User: The target is a DUF72 domain-containing protein from the TACK group: MLKIGACGWGLRGGKNAYFREFDVVELQSTFYRPVPSKTLEKYRQEAPPGFEYSVKAWQAITHPVSSPTWKKAGKMPELGDPLGLGHLRPTPENFRAWDLILDECRVLGSSFLVIQTPPSFGCNEKAKSGMIDFLSKVERSSLTLGWEPRGDWSRRPEEVGRICERLSLVHVVDPLRRLPALESEVVYFRLHGLGGDETNYKYRYTDSDLSRLASIISTFAESKKVYVMFNNISMGEDALRLKSIMKSLKS

The starting minibinder is: MDFEKLKKLPPDEQIAEVFKYAYQKYLKDKSEDEQDEFFVDFYNSTVGDEGEINFERLEKLLS

Predicted structure:
Amino acid sequence: MLKIGACGWGLRGGKNAYFREFDVVELQSTFYRPVPSKTLEKYRQEAPPGFEYSVKAWQAITHPVSSPTWKKAGKMPELGDPLGLGHLRPTPENFRAWDLILDECRVLGSSFLVIQTPPSFGCNEKAKSGMIDFLSKVERSSLTLGWEPRGDWSRRPEEVGRICERLSLVHVVDPLRRLPALESEVVYFRLHGLGGDETNYKYRYTDSDLSRLASIISTFAESKKVYVMFNNISMGEDALRLKSIMKSLKS
Amino acid sequence: MDFEKLKKLPPDEQIAEVFKYAYQKYLKDKSEDEQDEFFVDFYNSTVGDEGEINFERLEKLLS
């Protein structure tokens, strides 16, 4: 099974055009602040049958309050001690944030949650033990959890693989930069553009890039559930181009 | 809204300016639910992973 989409309503015609072309989206608003249940119910009702919502996990559990991403949220959460937030810390604040995230996914009917940690959450024993403690204690229901680490984890794929195996996480990667560190039944690719450290959102994928991406996807899609989510400015257009390439390969 | 002036601001100030403009122009007489729906649509339509605004999509959203 292969679903190709974007990290937002990435077509000029907006959400309605998006529903006509795609069967999956990753929501970004959920990273910045909680979304009211009424809005998520509307999103569920508007979507065609079989349409999947993936959710980017709220920054409360991943990004400390010192992160500049909090300035983009417009307000701070009221979850207790701000110093308990972020870095997947096993704190009352992060467990409360998790409960809100889980409730959003339940209302929306989402099956996948992307947990993106910042570079400040580096590969060290405190980070590993905290993450294991936190994620082993949270309720998941039927939700699949994906982890996209940033920073020095990219030089420690064996550590990433070990953690993902222990915690039953999908290793979320940009496949044009690196492949997943472990085998899993679900593969979740996020495309952040080439030419930057981890991201270059202004990047427009070339036909050569998309052909290479298609070749990589074909390795997994025969036996696995594969998601490919574009996250560059031209994400909708590039996703449509990839869909066309994948369709021609099946012929 | 003056998109050229907006583009010159830092990304976090850009988002704040859009919120200020949208509130004053469209939202101050709307229910809290309607305001939240706008901000959710704003993020999901126009804001990238690192907080960059797609100004083409923003212009459409505000039109």

Where does it sit?

Model: The binder's third helix lies against target Trp9, Ser29, Tyr32 and Val35, and the acidic hairpin after it reaches target Arg150. All structures and binding effects here are predictions and may be mistaken.

User: What does N44D do?

Model: Binder Asn44, in the third helix, hydrogen-bonds to the backbone of target Trp9, Gln28 and Ser29, and to the hydroxyls of target Ser29 and Tyr43. The change is predicted to strengthen binding greatly. Aspartate keeps those bonds and also rests against Leu27 and Ser29, suggesting a closer fit. This mutant becomes the parent sequence.

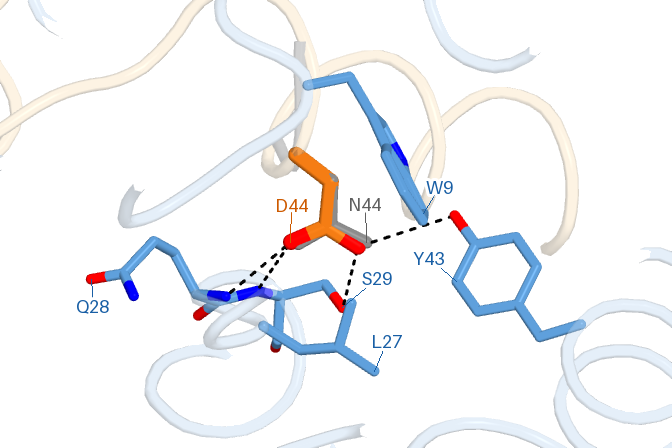
N44D beside target Trp9, Gln28 and Ser29, with the old side chain gray, the new one orange and target residues blue. Only one of the repeated predictions is pictured each time, with dashes for its possible hydrogen bonds; only those that persist from model to model count as bonds in the text.

User: And E50V/N54A?

Model: In the binder's loops, Glu50 pairs with target Arg150 and bonds through its backbone to Lys72, while Asn54 bonds to the backbone of target Ile233. Binding is predicted to weaken sharply. Valine meets target Lys202, alanine has no lasting partner, and the binder shifts. Either lost polar anchor could be responsible.

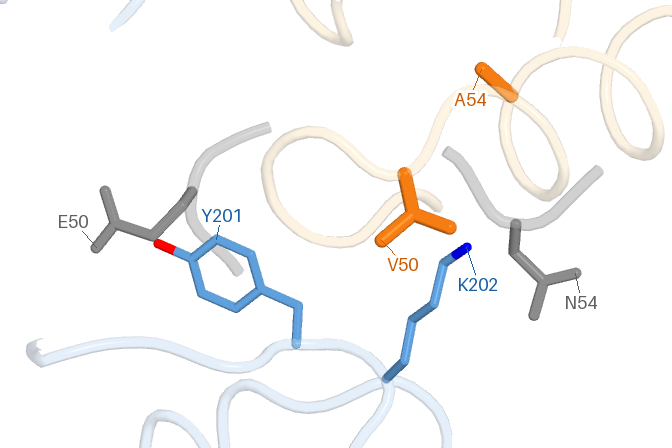
E50V/N54A near target Tyr201 and Lys202, with the old binder overlaid on the new pose.

User: What about E37K/R57Y?

Model: Binder Glu37 forms a salt bridge with target Lys42, and binder Arg57 bonds to the backbone of target Gly10 and Ile233. Predicted binding stays about the same, so the parent sequence stands. The salt bridge goes, but tyrosine lies along target Gly10, Leu11 and Arg12, perhaps compensating.

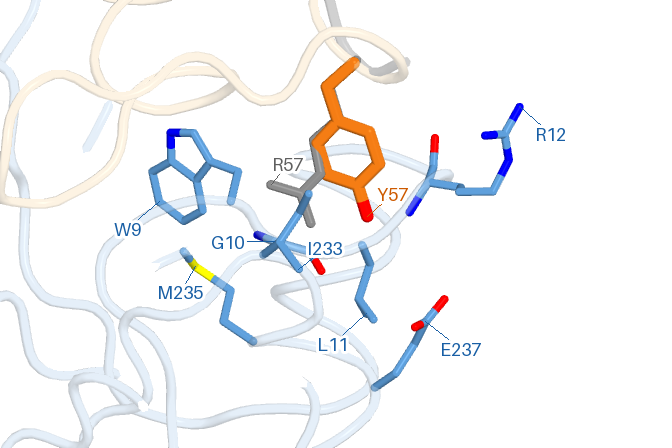
R57Y beside target Gly10, Leu11 and Arg12.

User: How does V40W/D49M fare?

Model: Binder Val40 nestles among target Ser29, Val35, Thr39 and Tyr43, while the hairpin's Asp49 only grazes target Arg150, His192 and their neighbours. This pair is predicted to weaken binding severely, and no reliable pose emerges. Tryptophan may be too bulky, or methionine unsuited to polar surroundings.

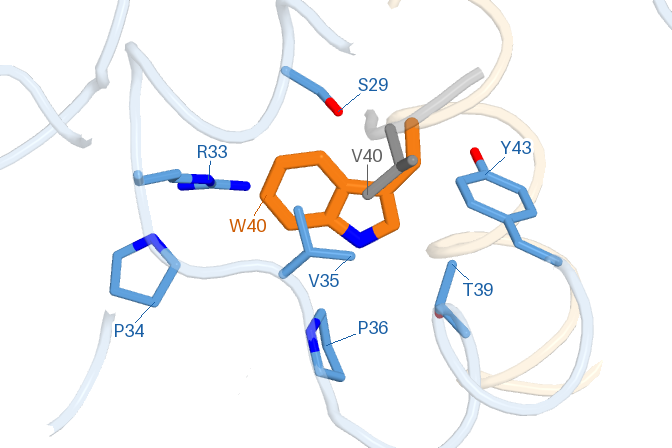
V40W among target Ser29, Val35, Thr39 and Tyr43.

User: And S63K?

Model: Ser63 ends the binder and has no stable contact with the target. The change is predicted to leave binding much as it is, and is not kept. Lysine finds no partner either.

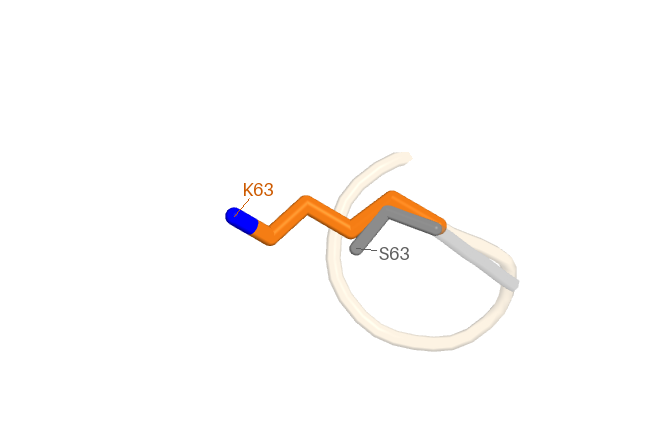
S63K, with no target residue close enough to draw.

User: What happens with N54R/E56Q?

Model: Binder Asn54 bonds to the backbone of target Ile233, and Glu56, in the binder's fourth helix, pairs with target Arg12. The prediction is much weaker binding. Arginine reaches target Asn231 and Met235, while glutamine only brushes Arg204 and Ile233. These contacts probably fail to replace the backbone bond and salt bridge.

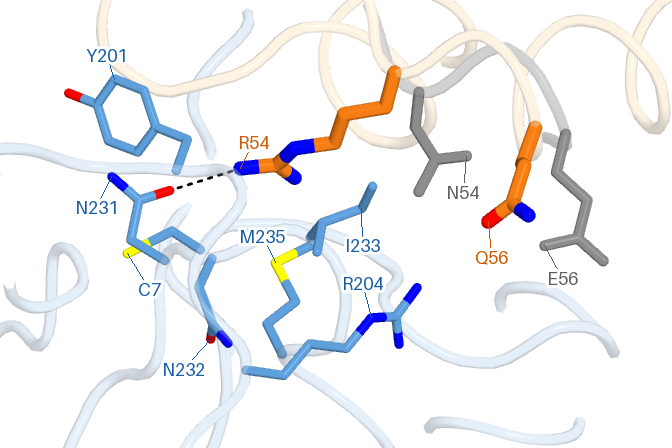
N54R/E56Q near target Arg204, Asn231, Ile233 and Met235.

User: What about D2N?

Model: Binder Asp2 makes no lasting target contact. Predicted binding is essentially unchanged, and the parent sequence stays. Asparagine is equally unengaged, so this charge seems unimportant.

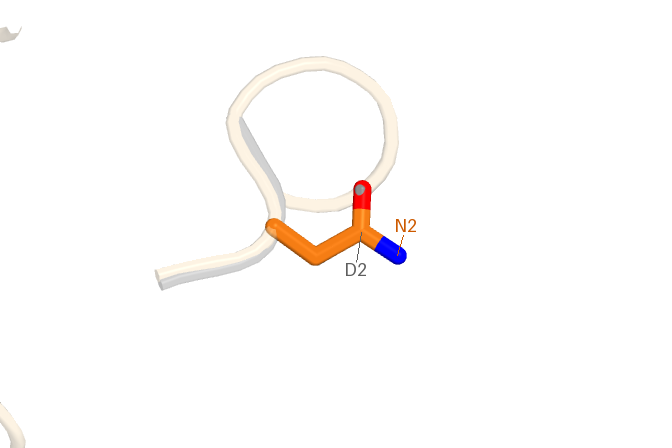
D2N, with no target residue within drawing range.

User: And D12E?

Model: Asp12, in the binder's second helix, forms a salt bridge with target Lys71. Binding is predicted to hold level, and the change is not carried forward. The longer glutamate leans on target Lys72, apparently an even trade between neighbouring lysines.

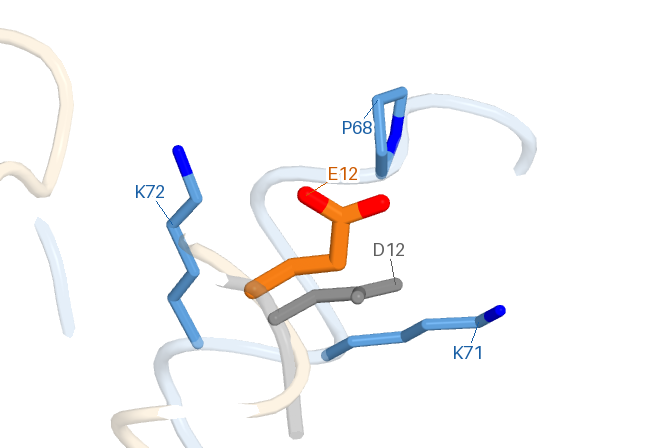
D12E beside target Lys71 and Lys72.

User: What does D44V do?

Model: Binder Asp44 holds the hydrogen-bond network around target Gln28 and Ser29. Valine is predicted to weaken binding greatly, leaving no dependable pose. Its branched, nonpolar side chain cannot form hydrogen bonds, which likely undoes that anchor.

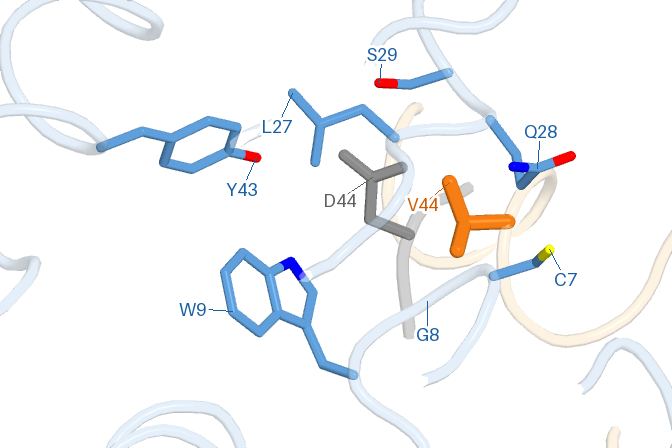
D44V beside target Trp9, Gln28 and Ser29.

User: How about I15N/V40A?

Model: Binder Ile15 rests against target Lys72, and binder Val40 against the patch around target Val35 and Thr39. Together the changes are predicted to weaken binding. Asparagine bonds to the Lys72 backbone, while alanine hardly reaches its patch. Lost nonpolar contact at either position could explain it.

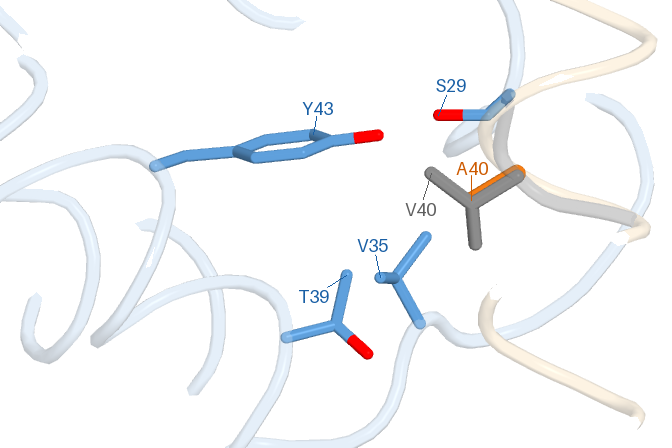
V40A among target Ser29, Val35, Thr39 and Tyr43.

User: And D44E/D49P?

Model: Binder Asp44 fits against target Leu27 and Ser29, while binder Asp49 sits loosely near target Tyr201 and Asn231. This mutant is predicted to bind far more weakly. Glutamate keeps most of the hydrogen bonds, and proline touches target Tyr201, Asn231 and Asn232, but nearby helix residues lose contacts. The longer acid may displace the helix, or proline may strain the hairpin.

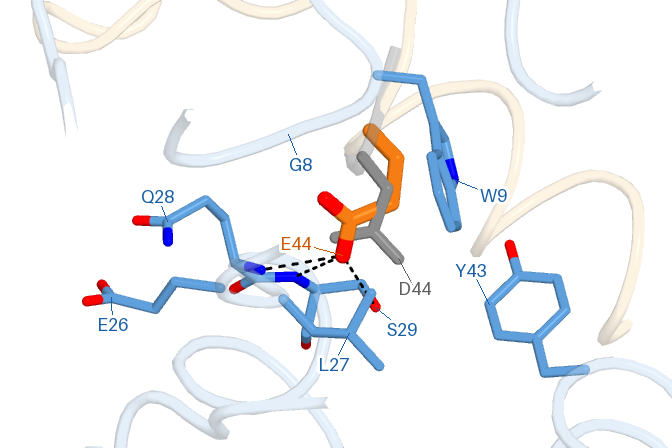
D44E beside target Trp9, Leu27, Gln28 and Ser29.

User: What about D49T/E52W?

Model: In the binder's hairpin, Asp49 is lightly engaged and Glu52 lies against target Tyr201. The pair is predicted to weaken binding. Yet threonine bonds to target Gln28, Arg190 and Asn231, and tryptophan spreads over Tyr201, Ile233 and Met235. These contacts don't explain the result, though removing two acids near a basic surface might.

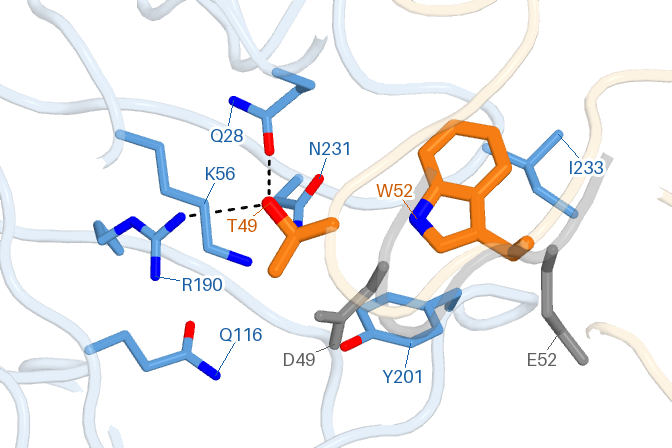
D49T/E52W near target Gln28, Arg190, Tyr201 and Asn231.

User: What happens with Y43E/S45T?

Model: Binder Tyr43 presses against target Ser29, Tyr32 and Arg33 and bonds to the backbone of Lys72 and Ala73. Binder Ser45 just skims target Trp9. Binding is predicted to weaken drastically, with no trustworthy pose. Losing the aromatic ring is the likelier cause, although threonine may contribute.

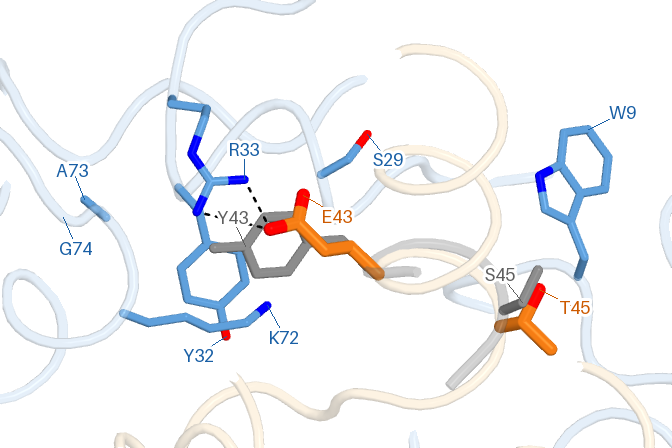
Y43E/S45T near target Trp9, Tyr32, Arg33 and Lys72.

User: And D33E/V40A?

Model: In the binder's third helix, Asp33 forms a salt bridge with target Lys38, and Val40 contacts target Ser29, Val35, Thr39 and Tyr43. These changes are predicted to strengthen binding, and the mutant becomes the parent sequence. Glutamate rests against Lys38, alanine touches Val35, and binder Asp49 gains a hydrogen bond to target His192. The binder may settle differently, but V40A also appears in a mutant predicted to be weaker, so neither change can take the credit alone.

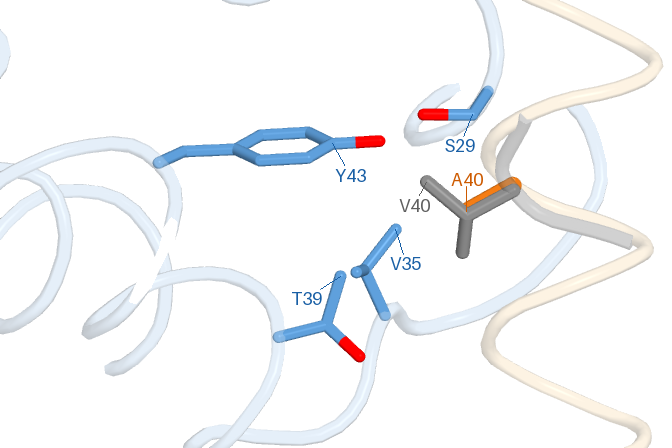
V40A beside target Ser29, Val35, Thr39 and Tyr43.

User: What does Y43F do?

Model: Binder Tyr43 now sets its ring against target Ser29 and Tyr32 and bonds to the Lys72 backbone. Removing its hydroxyl is predicted to weaken binding. Phenylalanine keeps the ring contacts but loses that bond, which suggests the hydroxyl matters in itself. Tyrosine stays.

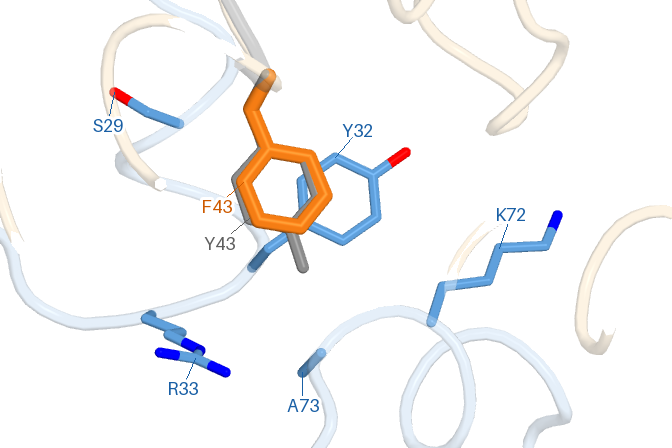
Y43F beside target Ser29, Tyr32 and Lys72.

User: Which design comes out best?

Model: The D33E/V40A/N44D mutant, predicted to bind far more strongly than the start: MDFEKLKKLPPDEQIAEVFKYAYQKYLKDKSEEEQDEFFADFYDSTVGDEGEINFERLEKLLS

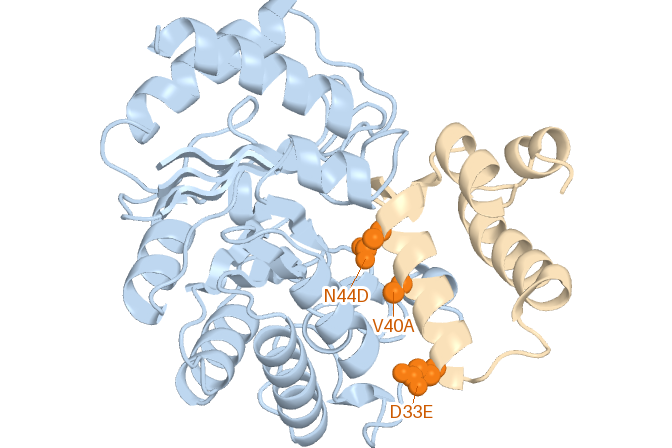
The final complex, with the target pale blue, the binder pale orange and the D33E/V40A/N44D side chains as orange spheres.

User: So what does this target want from a binder?

Model: The predictions most clearly favor two adjacent binder residues: Asp44, a short acid bonding around target Gln28 and Ser29, and Tyr43, with a ring for target Tyr32 and a hydroxyl for the Lys72 backbone. Paired changes give less direct support to a small residue at binder position 40 together with Glu33, a nonpolar Ile15, and an acidic hairpin. They also favor keeping binder Glu50, Asn54 and Glu56, which meet target Arg150, Ile233 and Arg12 respectively.

The predictions argue against valine at binder position 44 or phenylalanine at 43 and, less certainly, against a longer acid at 44, bulk at 40, or trading hairpin acids for more contact. The changes at the binder's ends appear to offer nothing.